# Nanobody mutants against a Hansschlegelia DUF177 domain-containing protein

Target, a DUF177 domain-containing protein from Hansschlegelia: MSDLPLSRPLQVSDVPAEGLEFEILPSEEERKALAAFNEDVISIESFAAKLHVTPLGRNGLRARGRLEAATTRSCSVTLEPFNENVAEDIDVRFVPGASPDDLRDDAPEPLEGGEVDLGVIVGEFFTLGLDPYPRKPGVVFDPPSDEAPESPFAVLKALAKDGSQRDS

Starting nanobody binder (VHH, numbered sequentially along the chain): EVQLVESGGGVVQPGGSLRLSCVASRITYKLGWMAWYRQTPGNQRDWLATIYLFGPKDYADSVKGRFTVSRDNAKNTVYLQMNSLRPEDTALYYCRDRLRGYWGQGTLVTVSS

Modelled complex:
Amino acid sequence: MSDLPLSRPLQVSDVPAEGLEFEILPSEEERKALAAFNEDVISIESFAAKLHVTPLGRNGLRARGRLEAATTRSCSVTLEPFNENVAEDIDVRFVPGASPDDLRDDAPEPLEGGEVDLGVIVGEFFTLGLDPYPRKPGVVFDPPSDEAPESPFAVLKALAKDGSQRDS
Amino acid sequence: EVQLVESGGGVVQPGGSLRLSCVASRITYKLGWMAWYRQTPGNQRDWLATIYLFGPKDYADSVKGRFTVSRDNAKNTVYLQMNSLRPEDTALYYCRDRLRGYWGQGTLVTVSS
């Protein structure tokens, strides 16, 4: 089997009509594997994902919910450890026979073998929710003028947040 | 704002190989759940391969065994290794972020003698 850092396979046929509440609490070993996936993540102190999984059409499913994790990051400038929280909303849809050639932005994902691995999905959202330039709060690289942000890292952070918000 | 940037296309003889790369235009954008497509003139884009962040992969039957999708997460890069290329593989090749829907502008692969 693959060396997946987090795996929680779910058979679509096991999802009742009213849905299923699915809580993912990675073990210490799983949290270590998730952290190792990212060089700037020293450790994951806590991690919980709560998903509401409902049937979608005849043999598909939709998973909606939220993950929250507390991490210790390595500052990209100083290498000093600092705390960063990750919080991500999750809403994904899987349908058998969905075509990967369906190019609509809201097209569901294809579903093979009647199974979705919710651990892989949650891990995807965790990793995408990490600040790509972790920086310990505080230091202004130039003495501030009365103008907007002075440091290169503040500018990069502002651009990252602006881009992310435009996508939603 | 964010664009995906494909590279590595070019002209190659039948039977040859190319490796395509996909990166984001902003260093702050992490590639996650990614897929490769190609498009020939007059046709819609065809899916080739998908790769999840943790490594699971899937392929279209038309390229299985010849193409390999891979990733290097430390470099924030996704690759498509194309071997045993045929003239019918001539196309514009795109990467796509499946969760966010972004596309690149494509990289041209021409397989000709």
């Amino acid at each position: 089997m693959s060396d997946l850092p987090l795996s929680r396979p779910l058979q679509v046929s096991d999802v009742p009509a009213e849905g299923l509440e699915f809580e993912i609490l990675p073990s210490e070993e799983e949290r270590k594997a998730l952290a190792a996936f990212n060089e700037d993540v020293i450790s994951i102190e806590s991690f919980a994902a709560k998903l509401h999984v409902t049937p979608l059409g005849r043999n598909g499913l939709r998973a909606r919910g939220r993950l929250e994790a507390a991490t210790t990051r390595s500052c990209s400038v100083t290498l000093e450890p600092f705390n960063e929280n990750v919080a991500e909303d999750i809403d994904v849809r899987f349908v058998p026979g969905a075509s990967p050639d369906d190019l609509r932005d809201d097209a569901p994902e294809p579903l093979e073998g009647g199974e979705v691995d919710l651990g892989v999905i949650v891990g995807e959202f965790f990793t995408l929710g990490l600040d790509p330039y972790p920086r310990k709060p505080g230091v202004v690289f130039d003495p501030p003028s009365d103008e907007a942000p002075e440091s290169p890292f503040a500018v990069l952070k502002a651009l990252a947040k602006d881009g992310s918000q435009r996508d939603s | 704002e964010v664009q995906l940037v494909e590279s590595g296309g070019g002209v190659v003889q039948p039977g040859g190989s190319l490796r395509l790369s996909c990166v984001a235009s902003r260093i702050t954008y992490k590639l996650g759940w990614m897929a490769w497509y190609r498009q020939t003139p007059g046709n819609q884009r065809d899916w080739l391969a998908t790769i999840y962040l943790f490594g699971p992969k899937d392929y279209a039957d038309s390229v299985k065994g010849r193409f390999t999708v891979s990733r290097d997460n430390a470099k924030n890069t996704v690759y498509l290794q194309m071997n045993s290329l045929r003239p019918e593989d001539t196309a514009l090749y795109y990467c796509r972020d499946r969760l966010r829907g972004y596309w690149g502008q494509g990289t041209l692969v021409t397989v000709s003698s």

All structures and binding effects described here were computed, and none was measured.

## 1. Y102N

The first mutant carried Y102N in the binder's CDR3, where the tyrosine had no consistent contact with the target. Predicted binding was essentially unchanged. The pose moved, but asparagine found no partner either, suggesting that this side chain mattered little to the interface. The starting design remained the reference, the design against which each mutant was compared.

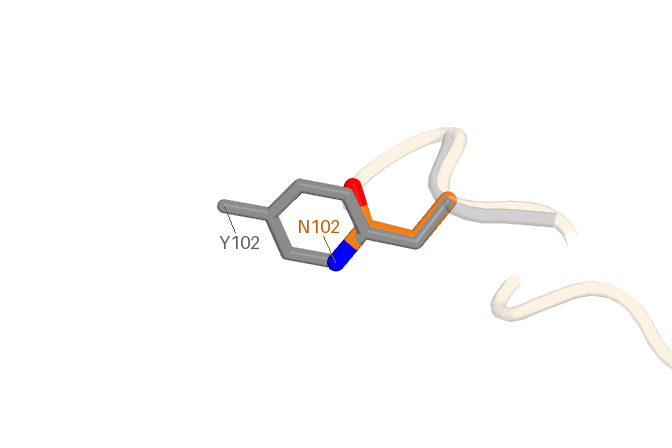
Y102N, with the old binder overlaid on the new pose and the old side chain in gray, the new in orange; no target residue (blue in the close-ups) is near enough to appear. Each close-up shows one of several predicted models, with close polar atoms joined by dashes; the text goes by what most predictions agree on, which may be fewer bonds.

## 2. I27V

I27V shortened a CDR1 side chain that rested against target Y133. The predicted effect was neutral, and the reference was kept. Valine still reached Y133 in a shifted pose, so the extra carbon of isoleucine appeared dispensable.

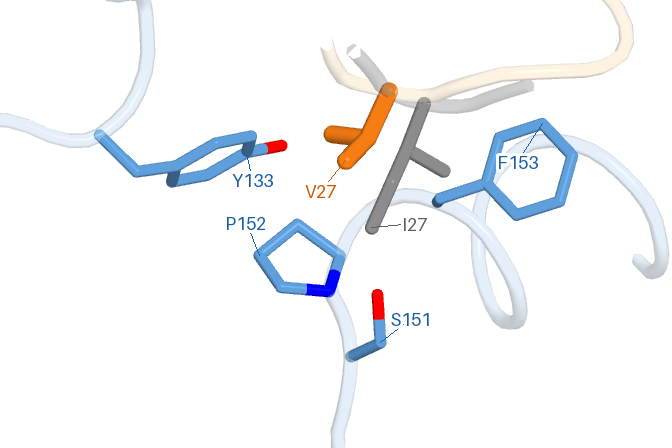
I27V near target Y133, S151, P152 and F153, with the old binder overlaid on the new pose.

## 3. R98D

In CDR3, R98D replaced an arginine that formed a salt bridge with target E109. Predicted binding was sharply reduced, and the replacement was dropped. The mutant could not be placed on the target with confidence, so its contacts were unknown. Charge reversal probably turned an attraction to E109 into a repulsion.

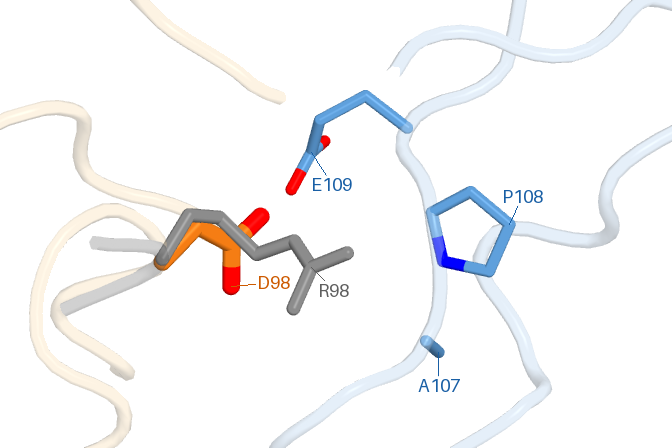
R98D near target A107, P108 and E109, with the mutant overlaid on the reference pose.

## 4. Y52F

Y52F removed the hydroxyl from a CDR2 tyrosine lying against target V120. Predicted binding stayed about the same, as did the reference. In an altered pose, phenylalanine touched both V120 and E124 of the target. At this stage the ring alone seemed sufficient.

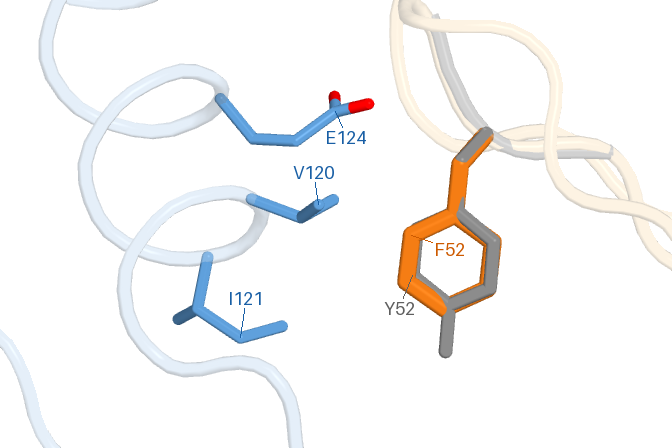
Y52F near target V120, I121 and E124, with the old binder overlaid on the new pose.

## 5. Y29F

Y29F removed the hydroxyl from a CDR1 tyrosine that had no regular contact with the target. The predicted effect was strongly positive, and this mutant became the reference.

F29 only grazed target P132, too little to explain the gain. The pose changed, however: binder W33 gained contact with target F125 and left I121, while binder T28 left target Y133. The replacement may have acted indirectly, by changing how CDR1 sat on the target.

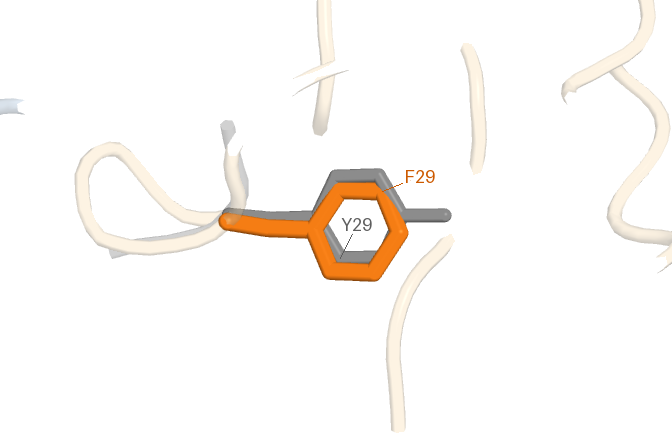
Y29F, with the old binder overlaid on the new pose and no target residue near enough to appear.

## 6. F54Y

F54Y added a hydroxyl in CDR2. The phenylalanine had nestled among target P5, F37, V120, G123 and E124, with its backbone hydrogen-bonded to E124. Predicted binding was reduced, and F54 was retained.

Tyrosine reached target L34 and formed hydrogen bonds to N38, T127 and the backbone of G123, but lost V120 and the bond to E124. As the pose shifted, binder W33, L53 and R96 lost packing against target F125, L128 and L103, respectively. Accommodating a larger, more polar ring in this mostly nonpolar site probably cost more than the new bonds returned.

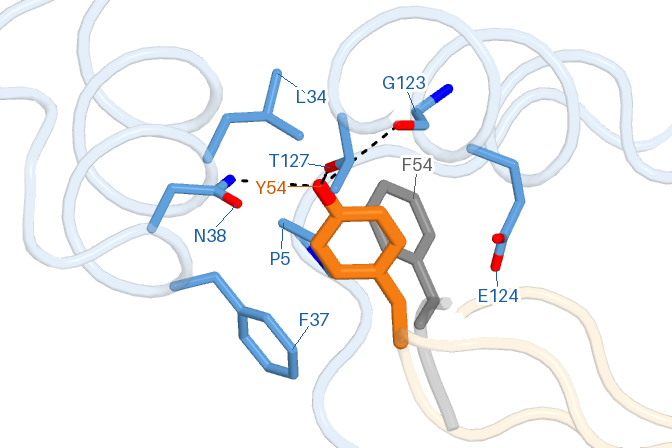
F54Y among target P5, L34, F37, N38, G123, E124 and T127.

## 7. I27L

I27L changed the branching of the CDR1 residue that touched target Y133. There was no appreciable change in predicted binding, and the replacement was not adopted. Leucine kept the Y133 contact, and binder N76 picked up target P132. Together with I27V, this suggested that several aliphatic shapes served equally well here.

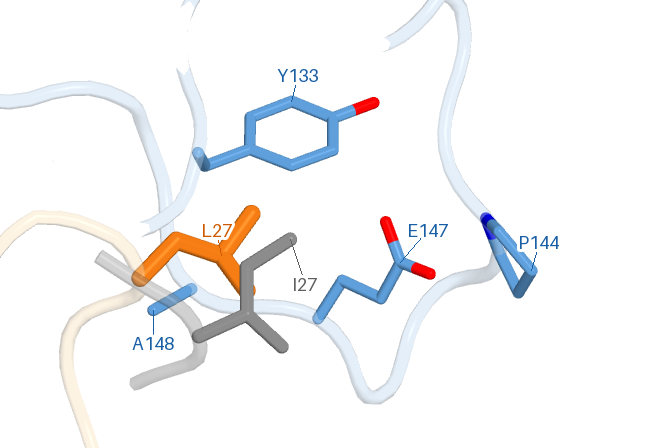
I27L near target Y133, P144, E147 and A148.

## 8. R26T

R26T replaced a CDR1 arginine that had no lasting target contact. The mutant left predicted binding about where it was, so the reference stood. Threonine also stayed clear of the target. Unlike R98, this arginine had no salt bridge to lose, which likely explained the tolerance.

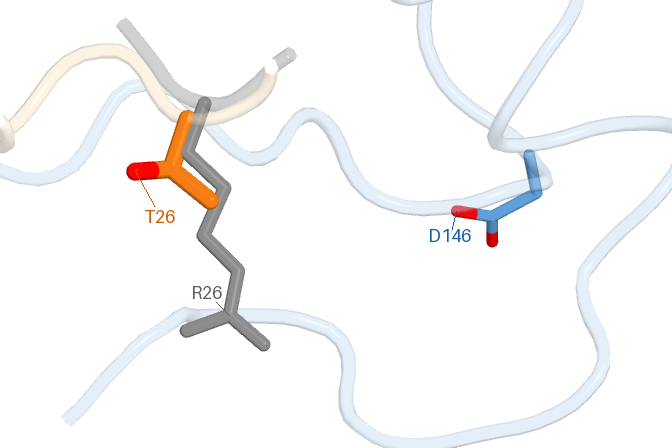
R26T near target D146.

## 9. G32Y

G32Y put an aromatic side chain on a CDR1 glycine that just brushed target L128. The predicted effect was strongly negative, and glycine was kept.

Tyrosine packed against target E124, F125 and L128, but the pose moved and binder K30 lost target T127. The ring may have wedged into an already close fit, or the loop may have needed the backbone freedom of glycine.

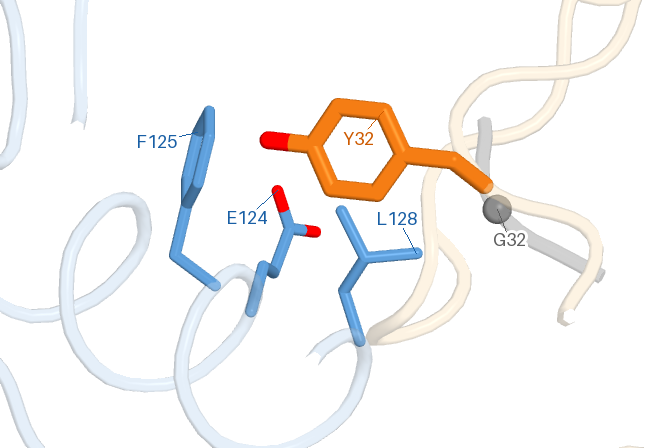
G32Y beside target E124, F125 and L128.

## 10. L31M

The neighboring CDR1 leucine, also in marginal contact with target L128, was replaced in L31M. Predicted binding was reduced, and the mutant was set aside. Methionine touched L128 just as lightly, but binder W33 lost target F125. Leucine may therefore have helped to position the loop and W33, although its own contacts offered no explanation.

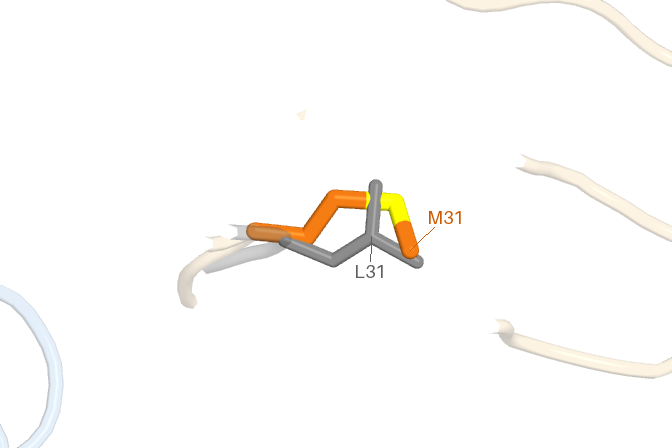
L31M, with no target residue near enough to appear.

## 11. K30I

K30I replaced a CDR1 lysine that lay along target T127, L128 and P132. A large reduction in predicted binding followed, and K30 was retained.

Isoleucine kept L128 and P132 but missed T127, and in the shifted pose binder L53 gained target F37. A short, branched side chain probably could not match the reach of lysine, and it also lacked an amino group for polar interactions.

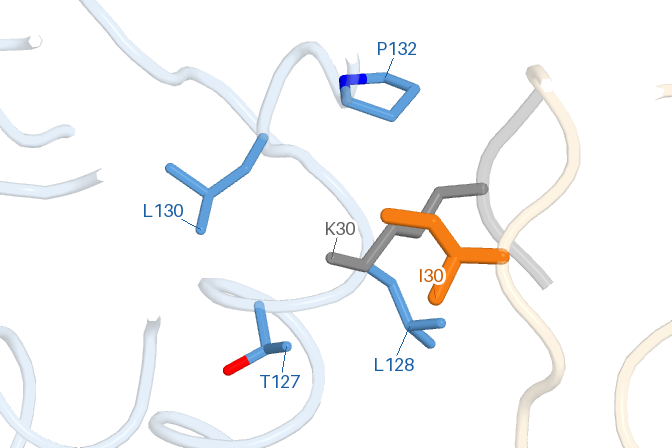
K30I beside target T127, L128, L130 and P132.

## 12. F54M

F54M exchanged the CDR2 ring that contacted target P5, F37, V120, G123 and E124 for a flexible chain. Predicted binding was improved, and the new reference carried Y29F/F54M.

Methionine gave up V120 but kept the other contacts, including the backbone hydrogen bond to E124. The pose adjusted so that binder W33 packed against target E124, while binder K30 traded its packing on target T127 for hydrogen bonds to the backbones of T127 and L130. Taken with F54Y, this suggested that the site preferred an adaptable nonpolar side chain to a bulkier, polar one.

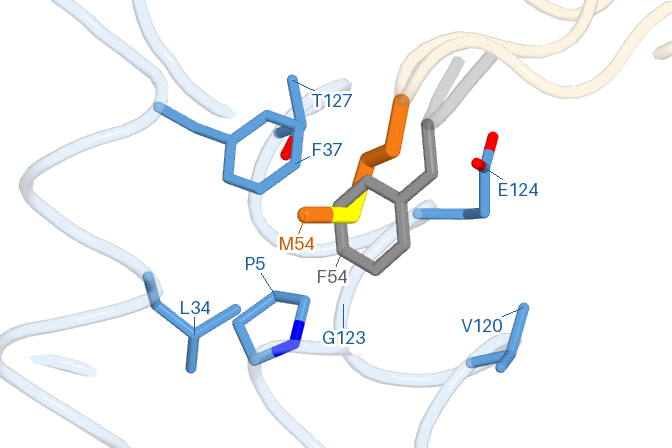
F54M among target P5, L34, F37, V120, G123, E124 and T127.

## 13. L53N

L53N introduced an amide in CDR2, where leucine covered target E124, T127 and L128 and made a backbone hydrogen bond to E124. The predicted effect was large and negative, so leucine stayed.

Asparagine kept that bond and the T127 contact, and added hydrogen bonds to the side chain and backbone of E124. Packing against E124 and L128 disappeared, as did the bond from binder K30 to target L130. The added bonds apparently could not repay the lost nonpolar contact and the cost of stripping water from an amide.

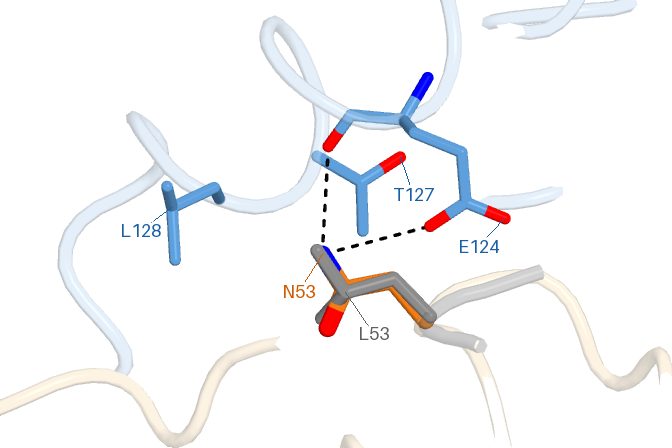
L53N beside target E124, T127 and L128.

## 14. L99N

L99N introduced an amide in CDR3, replacing a leucine in contact with target F125 and L128. The predicted effect was positive, and Y29F/F54M/L99N became the reference.

Asparagine kept only L128. Elsewhere, binder Y52 engaged target E109, and binder K30 regained packing on target T127 while losing its bond to L130. The contacts of N99 did not account for the gain, which may have come from these adjustments around it.

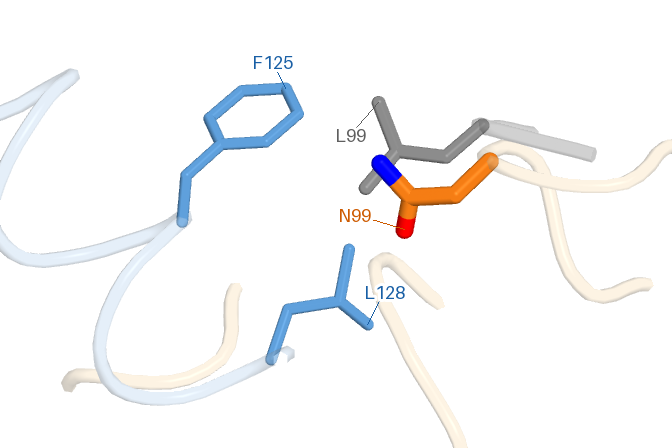
L99N beside target F125 and L128.

## 15. G101D

G101D placed a carboxylate on a CDR3 glycine at the edge of contact with target D105. Predicted binding was greatly reduced, and the reference was unchanged.

The new aspartate sat close to target D105, and repulsion between the two probably drove the accompanying change in pose. Binder I27 lost target Y133, K30 lost P132, and W33 lost its hydrogen bond to E124. New contacts from binder T28 to target Y133, and from Y52 to V120 and E124, did not compensate.

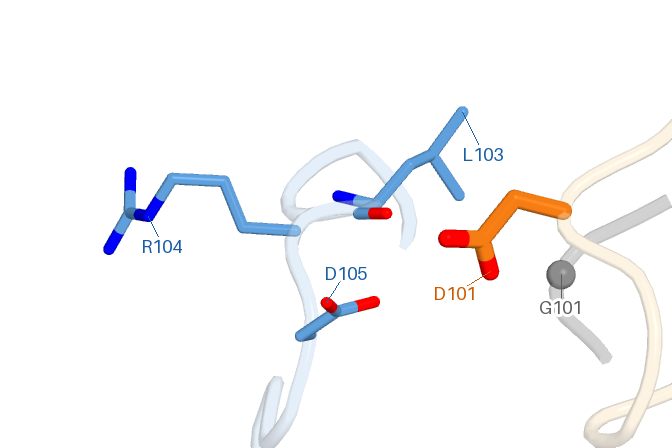
G101D near target L103, R104 and D105, with the old binder overlaid on the new pose.

## 16. Y52L

Y52L removed the CDR2 tyrosine ring, which in the current reference packed against target E109 and hydrogen-bonded to it. The replacement strongly reduced predicted binding and was not kept.

Leucine lost both interactions and touched only target E124. Since phenylalanine had been tolerated, aromatic size and shape likely mattered here. The hydroxyl may also have contributed, because Y52F was tested before the bond to E109 appeared.

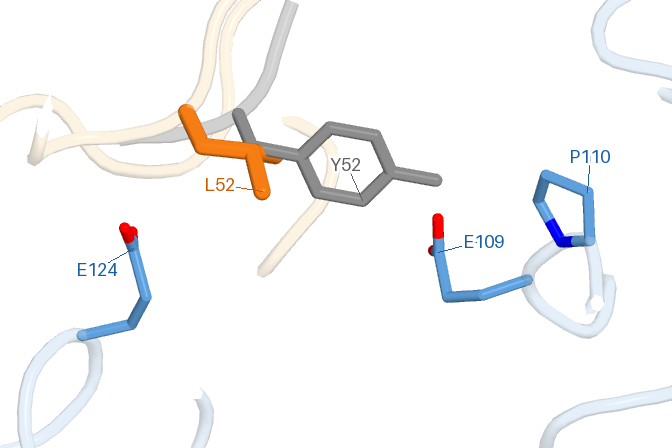
Y52L near target E109, P110 and E124.

## Final design and target preferences

The best design was Y29F/F54M/L99N, with greatly improved predicted binding relative to the start and a confidently modelled interface.

Final sequence: EVQLVESGGGVVQPGGSLRLSCVASRITFKLGWMAWYRQTPGNQRDWLATIYLMGPKDYADSVKGRFTVSRDNAKNTVYLQMNSLRPEDTALYYCRDRNRGYWGQGTLVTVSS

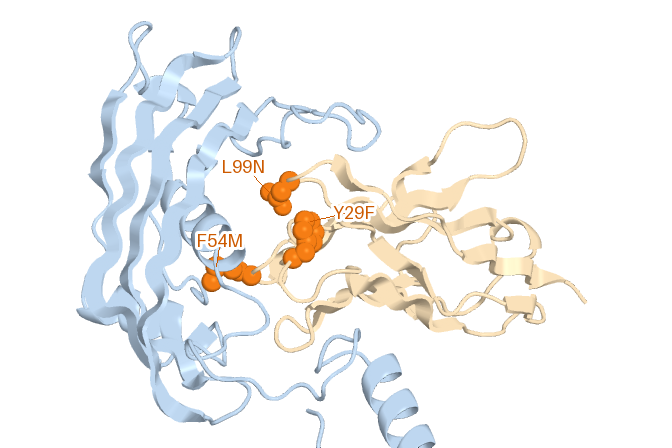
The final complex, with the target in pale blue, the binder in pale orange and side chains differing from the start as orange spheres.

Much of the interface centered on the target helix bearing G123, E124, F125, T127 and L128. There the predictions favored a flexible nonpolar methionine at binder position 54, leucine at 53 and a long lysine at 30. Binder W33 spanned target V92, E109, E124 and F125 but was never replaced. Phenylalanine at 29, leucine at 31, glycine at 32 and asparagine at 99 were preferred, possibly for how they positioned their neighbors. At 27, each aliphatic residue tested reached target Y133.

Along the acidic target loop from P100 to E109, the predictions favored arginine at binder position 98 and an aromatic residue at 52, both facing E109. Binder R96 paired with target D105, and framework residues Y37, W47 and W103 held target P100, D101 and L103, although none of these binder positions was varied.

The predictions disfavored acidic side chains at binder positions 98 and 101, bulk at 32, shorter aliphatic residues at 30 and 52, and polar replacements at 53 and 54, even when these added hydrogen bonds. Overall, they favored a binder that kept close nonpolar packing on the helix and presented positive charge to the acidic loop.